Interviewer: The starting design is a 125-residue nanobody against an abortive infection protein-like C-terminal domain-containing protein from Micrococcales.

The target sequence, possibly a single domain, is: MGNRCVGVLEALSAHVYDPAVHCPPGATVPPVDRTDIRIGAYIDQRLPGKSNEELRGLTKKASALSHKMKHSPKADRTTTGITADAVILLANILRRLEDG

The nanobody starts as: QVQLVESGGGLVQAGGSLRLSCAASGRTDSIRLMGWFRQAPGKEREFVAAINWRSGYTYYADSVKGRFTISRDNAKNTVYLQMNSLKPEDTAVYYCAARGGPKPGTSTDEYYDYWGQGTQVTVSS

The predicted pose of the binder on its target:
Amino acid sequence: MGNRCVGVLEALSAHVYDPAVHCPPGATVPPVDRTDIRIGAYIDQRLPGKSNEELRGLTKKASALSHKMKHSPKADRTTTGITADAVILLANILRRLEDG
Amino acid sequence: QVQLVESGGGLVQAGGSLRLSCAASGRTDSIRLMGWFRQAPGKEREFVAAINWRSGYTYYADSVKGRFTISRDNAKNTVYLQMNSLKPEDTAVYYCAARGGPKPGTSTDEYYDYWGQGTQVTVSS
């Protein structure tokens, strides 16, 4: 996972995450590099209920895969390409939720 | 629609341990996060710990980090607070709280939908 993918994930997280909404009051806000936790909290709030189960799950798995791979620099070419696609999918999903 | 019942409080000597439990009943399928707060006499209620119900991600106040552990048992709809290395400063009424639905909120009362009645923890020196 290249440096640009890490920057994209942190930028996406910073754009959608609001501590006042997504962090329990009195708790320490998750670190900026825990984009999986921050994006996951946004998704839990934005896509509530059983009717959103599949979309919420897809989005969280894309976020989790992207987070995992930024800590795995020895991933093979196929996995790296799929992870890049997952980052793009995540960005598109978040953009559409924001427009809605 | 959700009821929270705390248990496990009591008197313990400094350096000792207690385990608090908070059992949720009612419409528990909506619970998204559960946590613990405490209030000592003459002080404002303060955050202690919370756990995200689905992800298991945990939050701790700095004053308890390393000494307290929050955990959950989803099958029993129960959250636990293991309190180790207790200090007299930990003396308080401990309250369980739960967030059920999505809503914006900047205060504890706006964020948490359900509260228990509290259980007393007293740590003697």

How does it sit?

Designer: The structures and binding effects here are all computed, not measured. Numbering runs sequentially along each chain, with no antibody scheme. The binder's Leu33, Phe47, Tyr59 and Tyr111 gather around the target loop from Cys23 to Pro30. Its Arg32 and Pro102 meet another patch, around target Asp44, Gln45 and Pro48.

Interviewer: In the binder's CDR3, Thr106 rests on target Ala20. Would you expect Thr106→Ile to help engagement?

Designer: No, it should hinder it, so threonine stays. The variant has no reliable modelled placement, leaving no contacts to explain why.

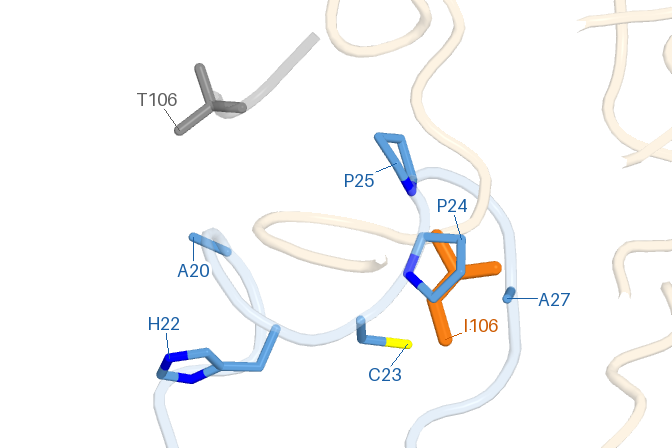
Thr106→Ile is overlaid on the earlier pose, with the old side chain gray, the new one orange, and target residues including Ala20 and Pro25 blue. Throughout, dashed lines are the polar contacts of just the one model drawn; the discussion ignores those that don't recur across predictions.

Interviewer: Binder Leu33 touches target Pro24, and Thr108 grazes target Pro25. With Leu33→Met/Thr108→Pro, would the complex be more or less stable?

Designer: More stable, by prediction, and this becomes the working design. Both positions keep their contacts. Elsewhere, binder Gly105 gains a backbone hydrogen bond with target Ala20, and Ala50 meets target Pro24. Binder Arg32 trades its bond to target Asp44 for contact with Gln45, while Pro102 leaves target Pro48. Flexible methionine may fit better, or proline may steady CDR3, but neither can be credited alone.

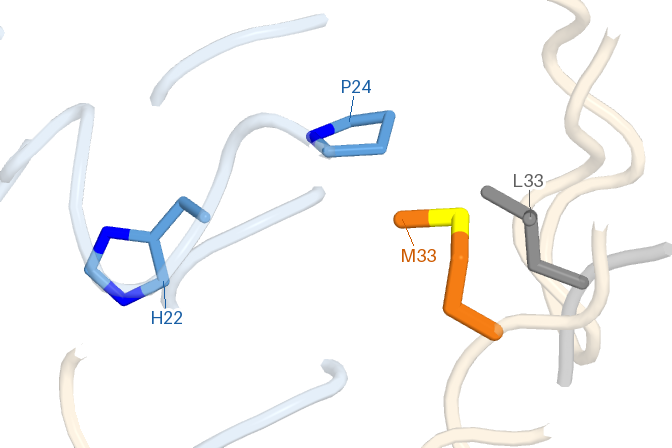
Leu33→Met is shown with target His22 and Pro24.

Interviewer: Arg32, in CDR1, now lies against target Gln45 and Pro48. Would Arg32→His hurt how the binder sticks?

Designer: No, it's predicted to help greatly, and it joins the working design. Histidine settles against target Asp44 and Gln45. Its compact, polar ring may suit this helix surface better than a long, mobile arginine.

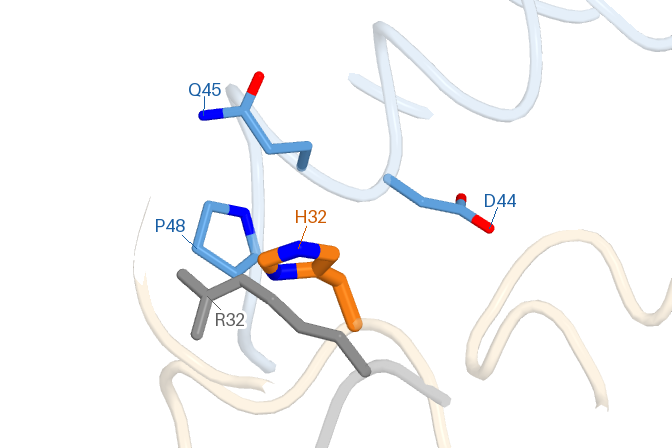
Arg32→His is shown with target Asp44, Gln45 and Pro48.

Interviewer: Binder Ala50 touches target Pro24. Binder Tyr111 hydrogen-bonds to the backbone of target Val21 and lies against Val21, Cys23, Pro24 and Pro25. Should Ala50→Leu/Tyr111→Trp help engagement?

Designer: No, it should hinder it severely, and neither is kept. No dependable pose emerges. Both changes add bulk against the same target loop, so crowding is plausible, though either could be responsible.

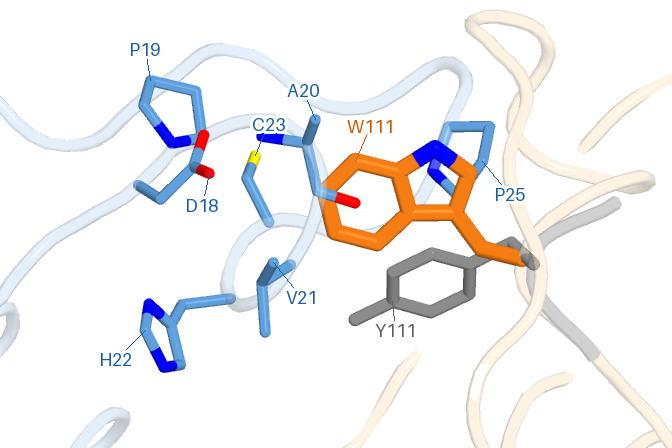
Tyr111→Trp is overlaid on the earlier pose, near target Val21, Cys23 and Pro25.

Interviewer: Binder Ser30 only brushes target Pro48. Would Ser30→Asn make the complex more or less stable?

Designer: About equally stable in the prediction, so serine stays. Asparagine makes the same faint contact, probably too peripheral to matter.

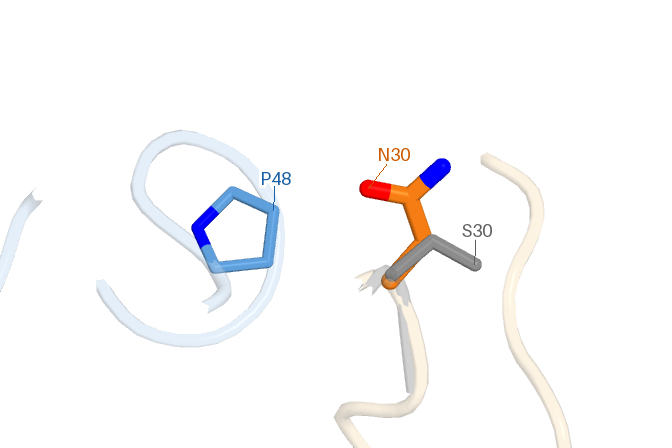
Ser30→Asn is shown with target Pro48.

Interviewer: Arg54, in CDR2, bonds through its backbone to target Asp44 and sits against target Arg56. Would Arg54→Trp hurt binding?

Designer: No, it should help, actually, and the working design takes it. Tryptophan keeps the backbone hydrogen bond and spreads over target Asp44, Pro48, Gly49, Lys50 and Arg56. The likely benefit is broader packing together with relief from two neighbouring positive charges.

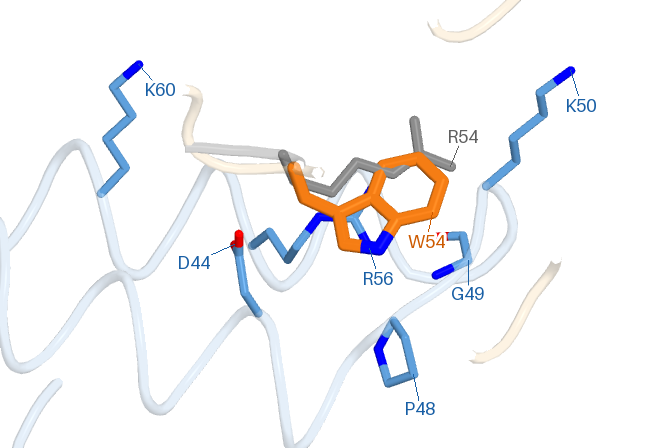
Arg54→Trp is shown with target Asp44, Pro48, Gly49, Lys50 and Arg56.

Interviewer: Tyr59, also in CDR2, covers target Pro24, Ala27 and Pro30. Would you expect Tyr59→Ile to improve engagement?

Designer: No, it should weaken it, so tyrosine remains. Isoleucine touches only target Pro24. A short, branched chain apparently cannot span the loop as the ring does.

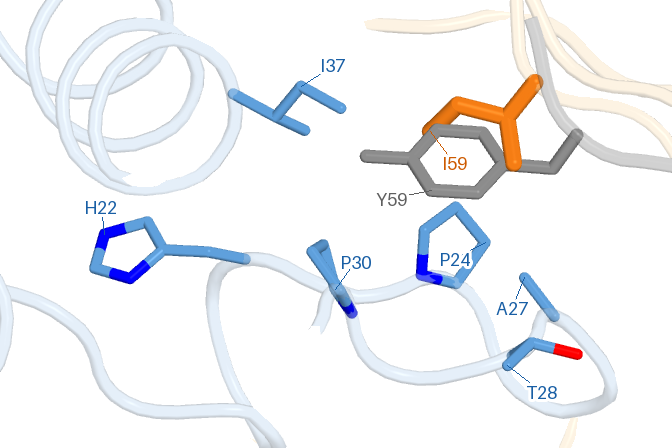
Tyr59→Ile is shown with target Pro24, Ala27 and Pro30.

Interviewer: Binder Tyr111 still bonds to target Val21 and lines the adjoining loop. If Tyr111→Leu went in, would stability rise or fall?

Designer: It's predicted to stay about level, and the change isn't carried forward. Leucine touches only target Val21, without the hydrogen bond, and binder Pro104 and Gly105 lose target Ala20. New contacts may compensate: binder Met33 reaches target His22 and Cys23, and binder Phe37 reaches target Pro25.

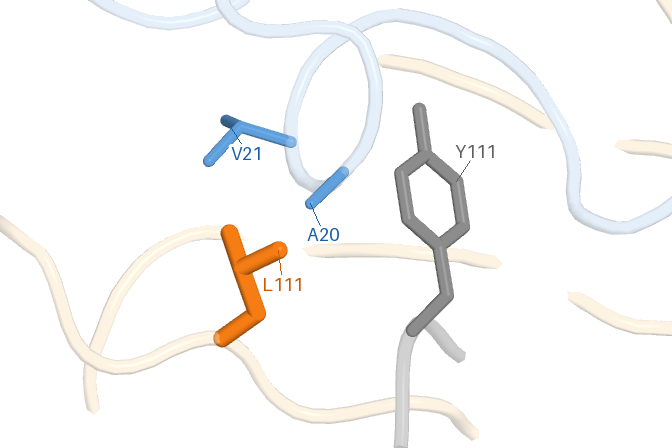
Tyr111→Leu is shown near target Ala20 and Val21, with the old binder overlaid on the new pose.

Interviewer: Binder Trp53 skims target Asp44, while Tyr59 spans target Pro24, Ala27 and Pro30. Would Trp53→Thr/Tyr59→Leu hurt binding?

Designer: Yes, this step is predicted to hurt, and both are dropped. Threonine still skims target Asp44, but leucine misses Pro30. Binder Asn52 and Ser55 pick up target Ala41 and Gly40, respectively. Losing the tyrosine may again be the cost, though the threonine could contribute.

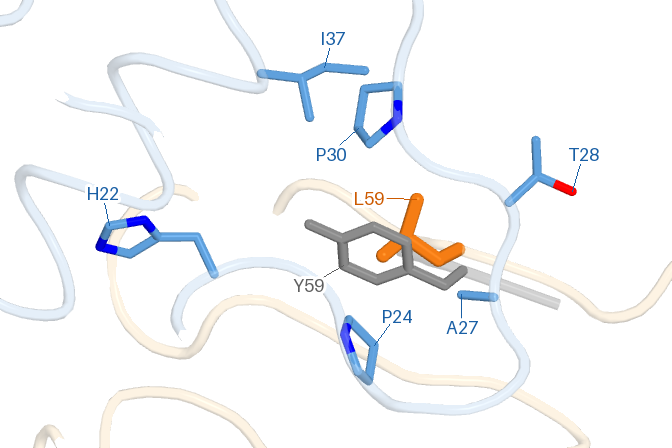
Tyr59→Leu is shown with target Pro24, Ala27 and Pro30.

Interviewer: Asp29, in CDR1, shares a backbone-to-backbone hydrogen bond with target Gly49. Should Asp29→Tyr help the binder engage?

Designer: No, modelled engagement seems unaffected, so aspartate stays. Tyrosine loses that bond and only grazes target Pro48 and Gly49, suggesting the bond contributes little.

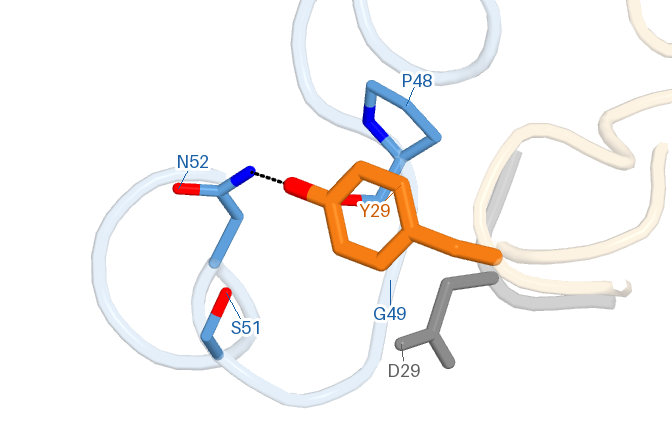
Asp29→Tyr is shown with target Pro48 and Gly49.

Interviewer: Ser107, in CDR3, just reaches target Pro25. Would the complex be more or less stable with Ser107→Val?

Designer: It should be about equally stable, and serine is retained. Valine hardly meets that proline either, so its hydrophobic surface probably goes unused.

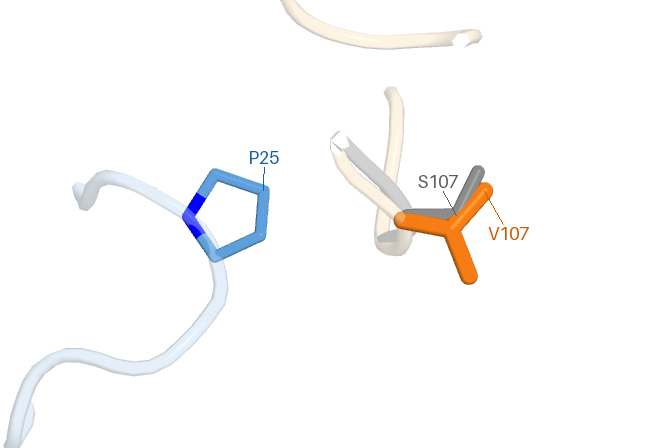
Ser107→Val is shown with target Pro25.

Interviewer: Binder Ser55 hydrogen-bonds to target Asp44 through both backbone and side chain, and Pro104 rests on target Ala20. Would Ser55→Ala/Pro104→Arg hurt how it sticks?

Designer: No, the prediction shows no real effect, and neither is adopted. Arginine forms a salt bridge with target Asp18 and touches Ala20 and Val21, while alanine keeps only the backbone bond. Binder Tyr57 gains packing and a hydrogen bond at target Asp36, and binder Asn52 meets target Ala41. However, binder Tyr59 loses target Pro30, and binder Arg99 loses its bond to target Val21. Gains and losses may cancel.

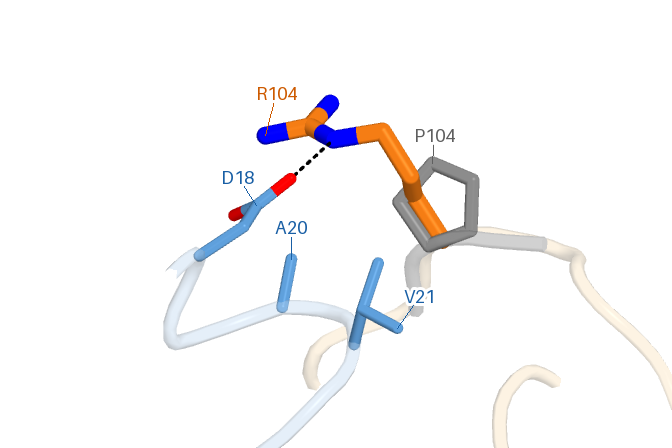
Pro104→Arg is shown with target Asp18, Ala20 and Val21.

Interviewer: Ile31, in CDR1, has only glancing contact with target Pro48. Would you expect Ile31→Leu to help?

Designer: No, computed engagement is much the same, so isoleucine stays. Leucine is equally marginal there, and rearranging a side chain's branches probably matters little so far from the target.

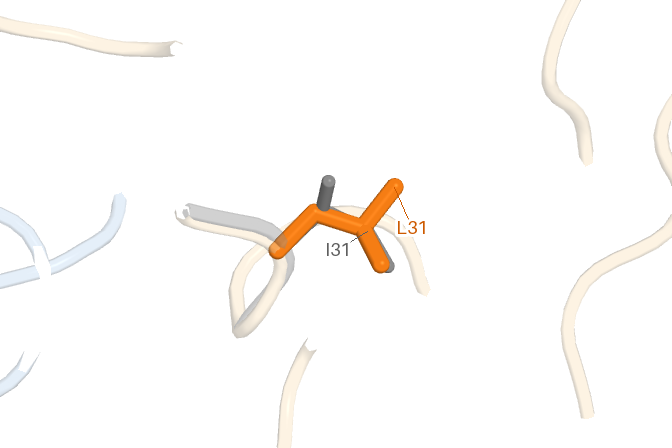
Ile31→Leu is shown with no target residue near enough to draw.

Interviewer: Pro102, in CDR3, lightly touches target Val21 and Gln45. Would Pro102→Arg leave the complex more or less stable?

Designer: About equally stable, as modelled, and proline remains. Arginine lies against target Gln45 and Arg46, and binder Asn52 meets target Ala41. Repulsion from the target's Arg46 may offset the added packing.

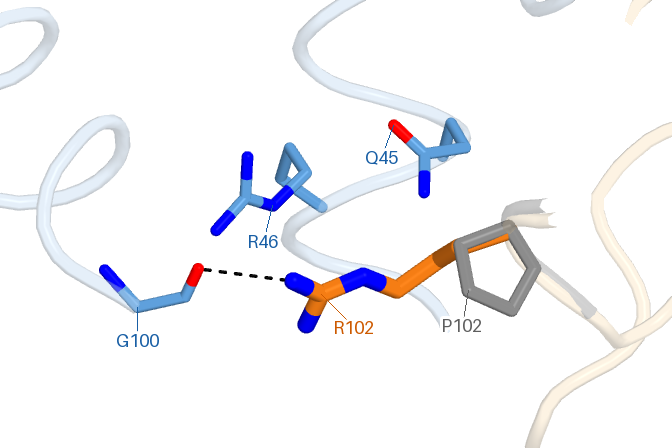
Pro102→Arg is shown with target Gln45 and Arg46.

Interviewer: Binder Tyr59 lies across target Pro24, Ala27 and Pro30. Would Tyr59→Trp hurt binding?

Designer: Yes, it's expected to hurt, so the working design keeps tyrosine. Tryptophan holds target Pro24 and Ala27 but, like isoleucine and leucine, misses Pro30. An aromatic ring alone seems insufficient, and tyrosine's particular shape or hydroxyl may matter.

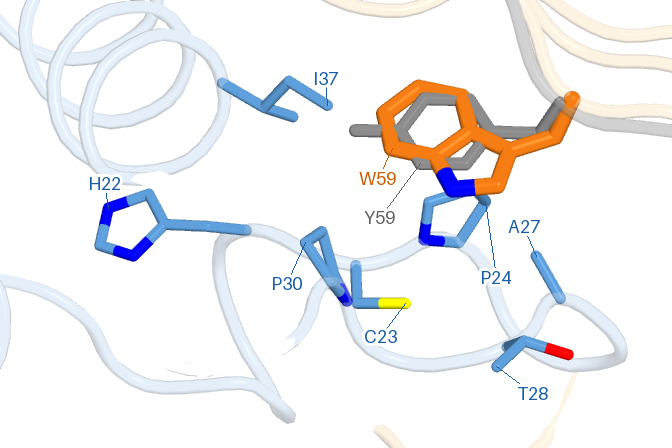
Tyr59→Trp is shown with target Pro24, Ala27 and Pro30.

Interviewer: Binder Asp29 has its backbone bond with target Gly49. Should Asp29→Phe improve engagement?

Designer: No, predicted engagement hardly moves, and aspartate stays. Phenylalanine preserves the bond and rests on target Pro48 and Gly49. Together with the tyrosine step, that suggests a tolerant position where extra contact adds little.

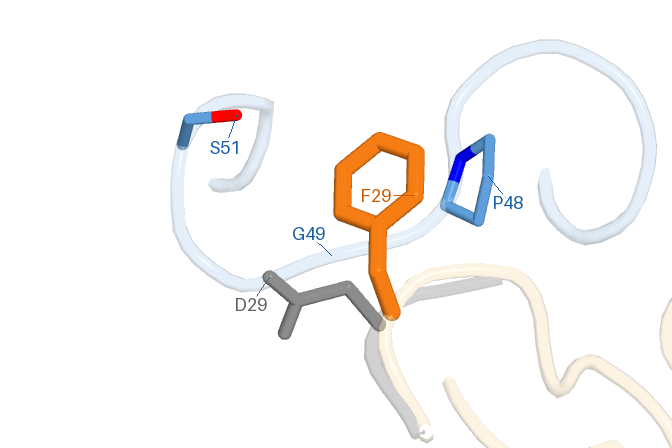
Asp29→Phe is shown with target Pro48 and Gly49.

Interviewer: Binder Ser107 brushes target Pro25. If Ser107→Glu went in, would the complex be more or less stable?

Designer: About equally stable by prediction, so it isn't kept. Glutamate also just brushes the proline, and its charge appears to find no partner.

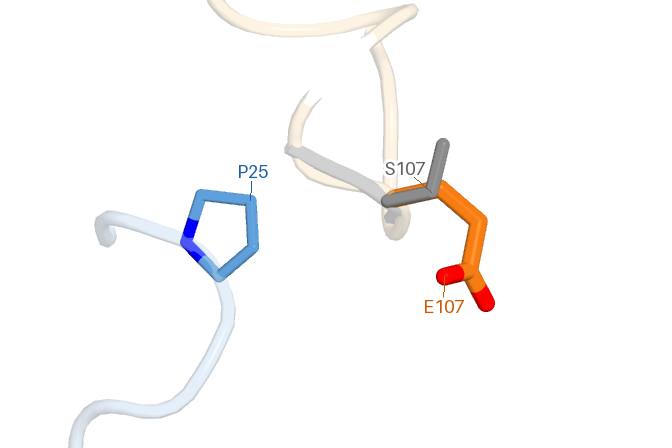
Ser107→Glu is shown with target Pro25.

Interviewer: Which design comes out best overall?

Designer: The one carrying Arg32→His/Leu33→Met/Arg54→Trp/Thr108→Pro. It is predicted to bind far better than the start, and its interface is modelled with confidence.

Its sequence is: QVQLVESGGGLVQAGGSLRLSCAASGRTDSIHMMGWFRQAPGKEREFVAAINWWSGYTYYADSVKGRFTISRDNAKNTVYLQMNSLKPEDTAVYYCAARGGPKPGTSPDEYYDYWGQGTQVTVSS

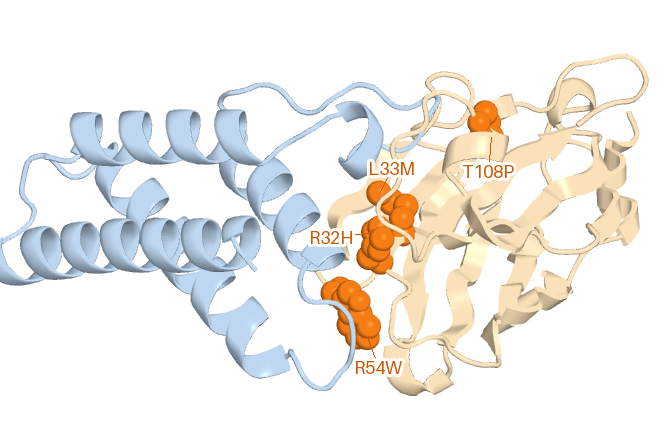
The whole final complex shows the target in pale blue and the binder in pale orange, with side chains that differ from the start as orange spheres.

Interviewer: So what does this target want from a binder?

Designer: The predictions favor close coverage of two patches. Around target Asp44, they favor a compact histidine at binder position 32 and a broad tryptophan at 54, each replacing arginine. Along the target's proline-rich loop, they favor tyrosine at binder position 59, plus Met33 and Pro108, which are supported only as a pair. Binder Phe47, Ala50 and Tyr111 complete that surface, although leucine is tolerated at 111.

They argue against replacing binder Tyr59, putting isoleucine at 106, or enlarging 50 and 111 together, and they give no reason to place positive charge beside the target's arginines. The changes at binder positions 29, 30, 31 and 107 do little for predicted binding, so side-chain fit on the two patches deserves attention first.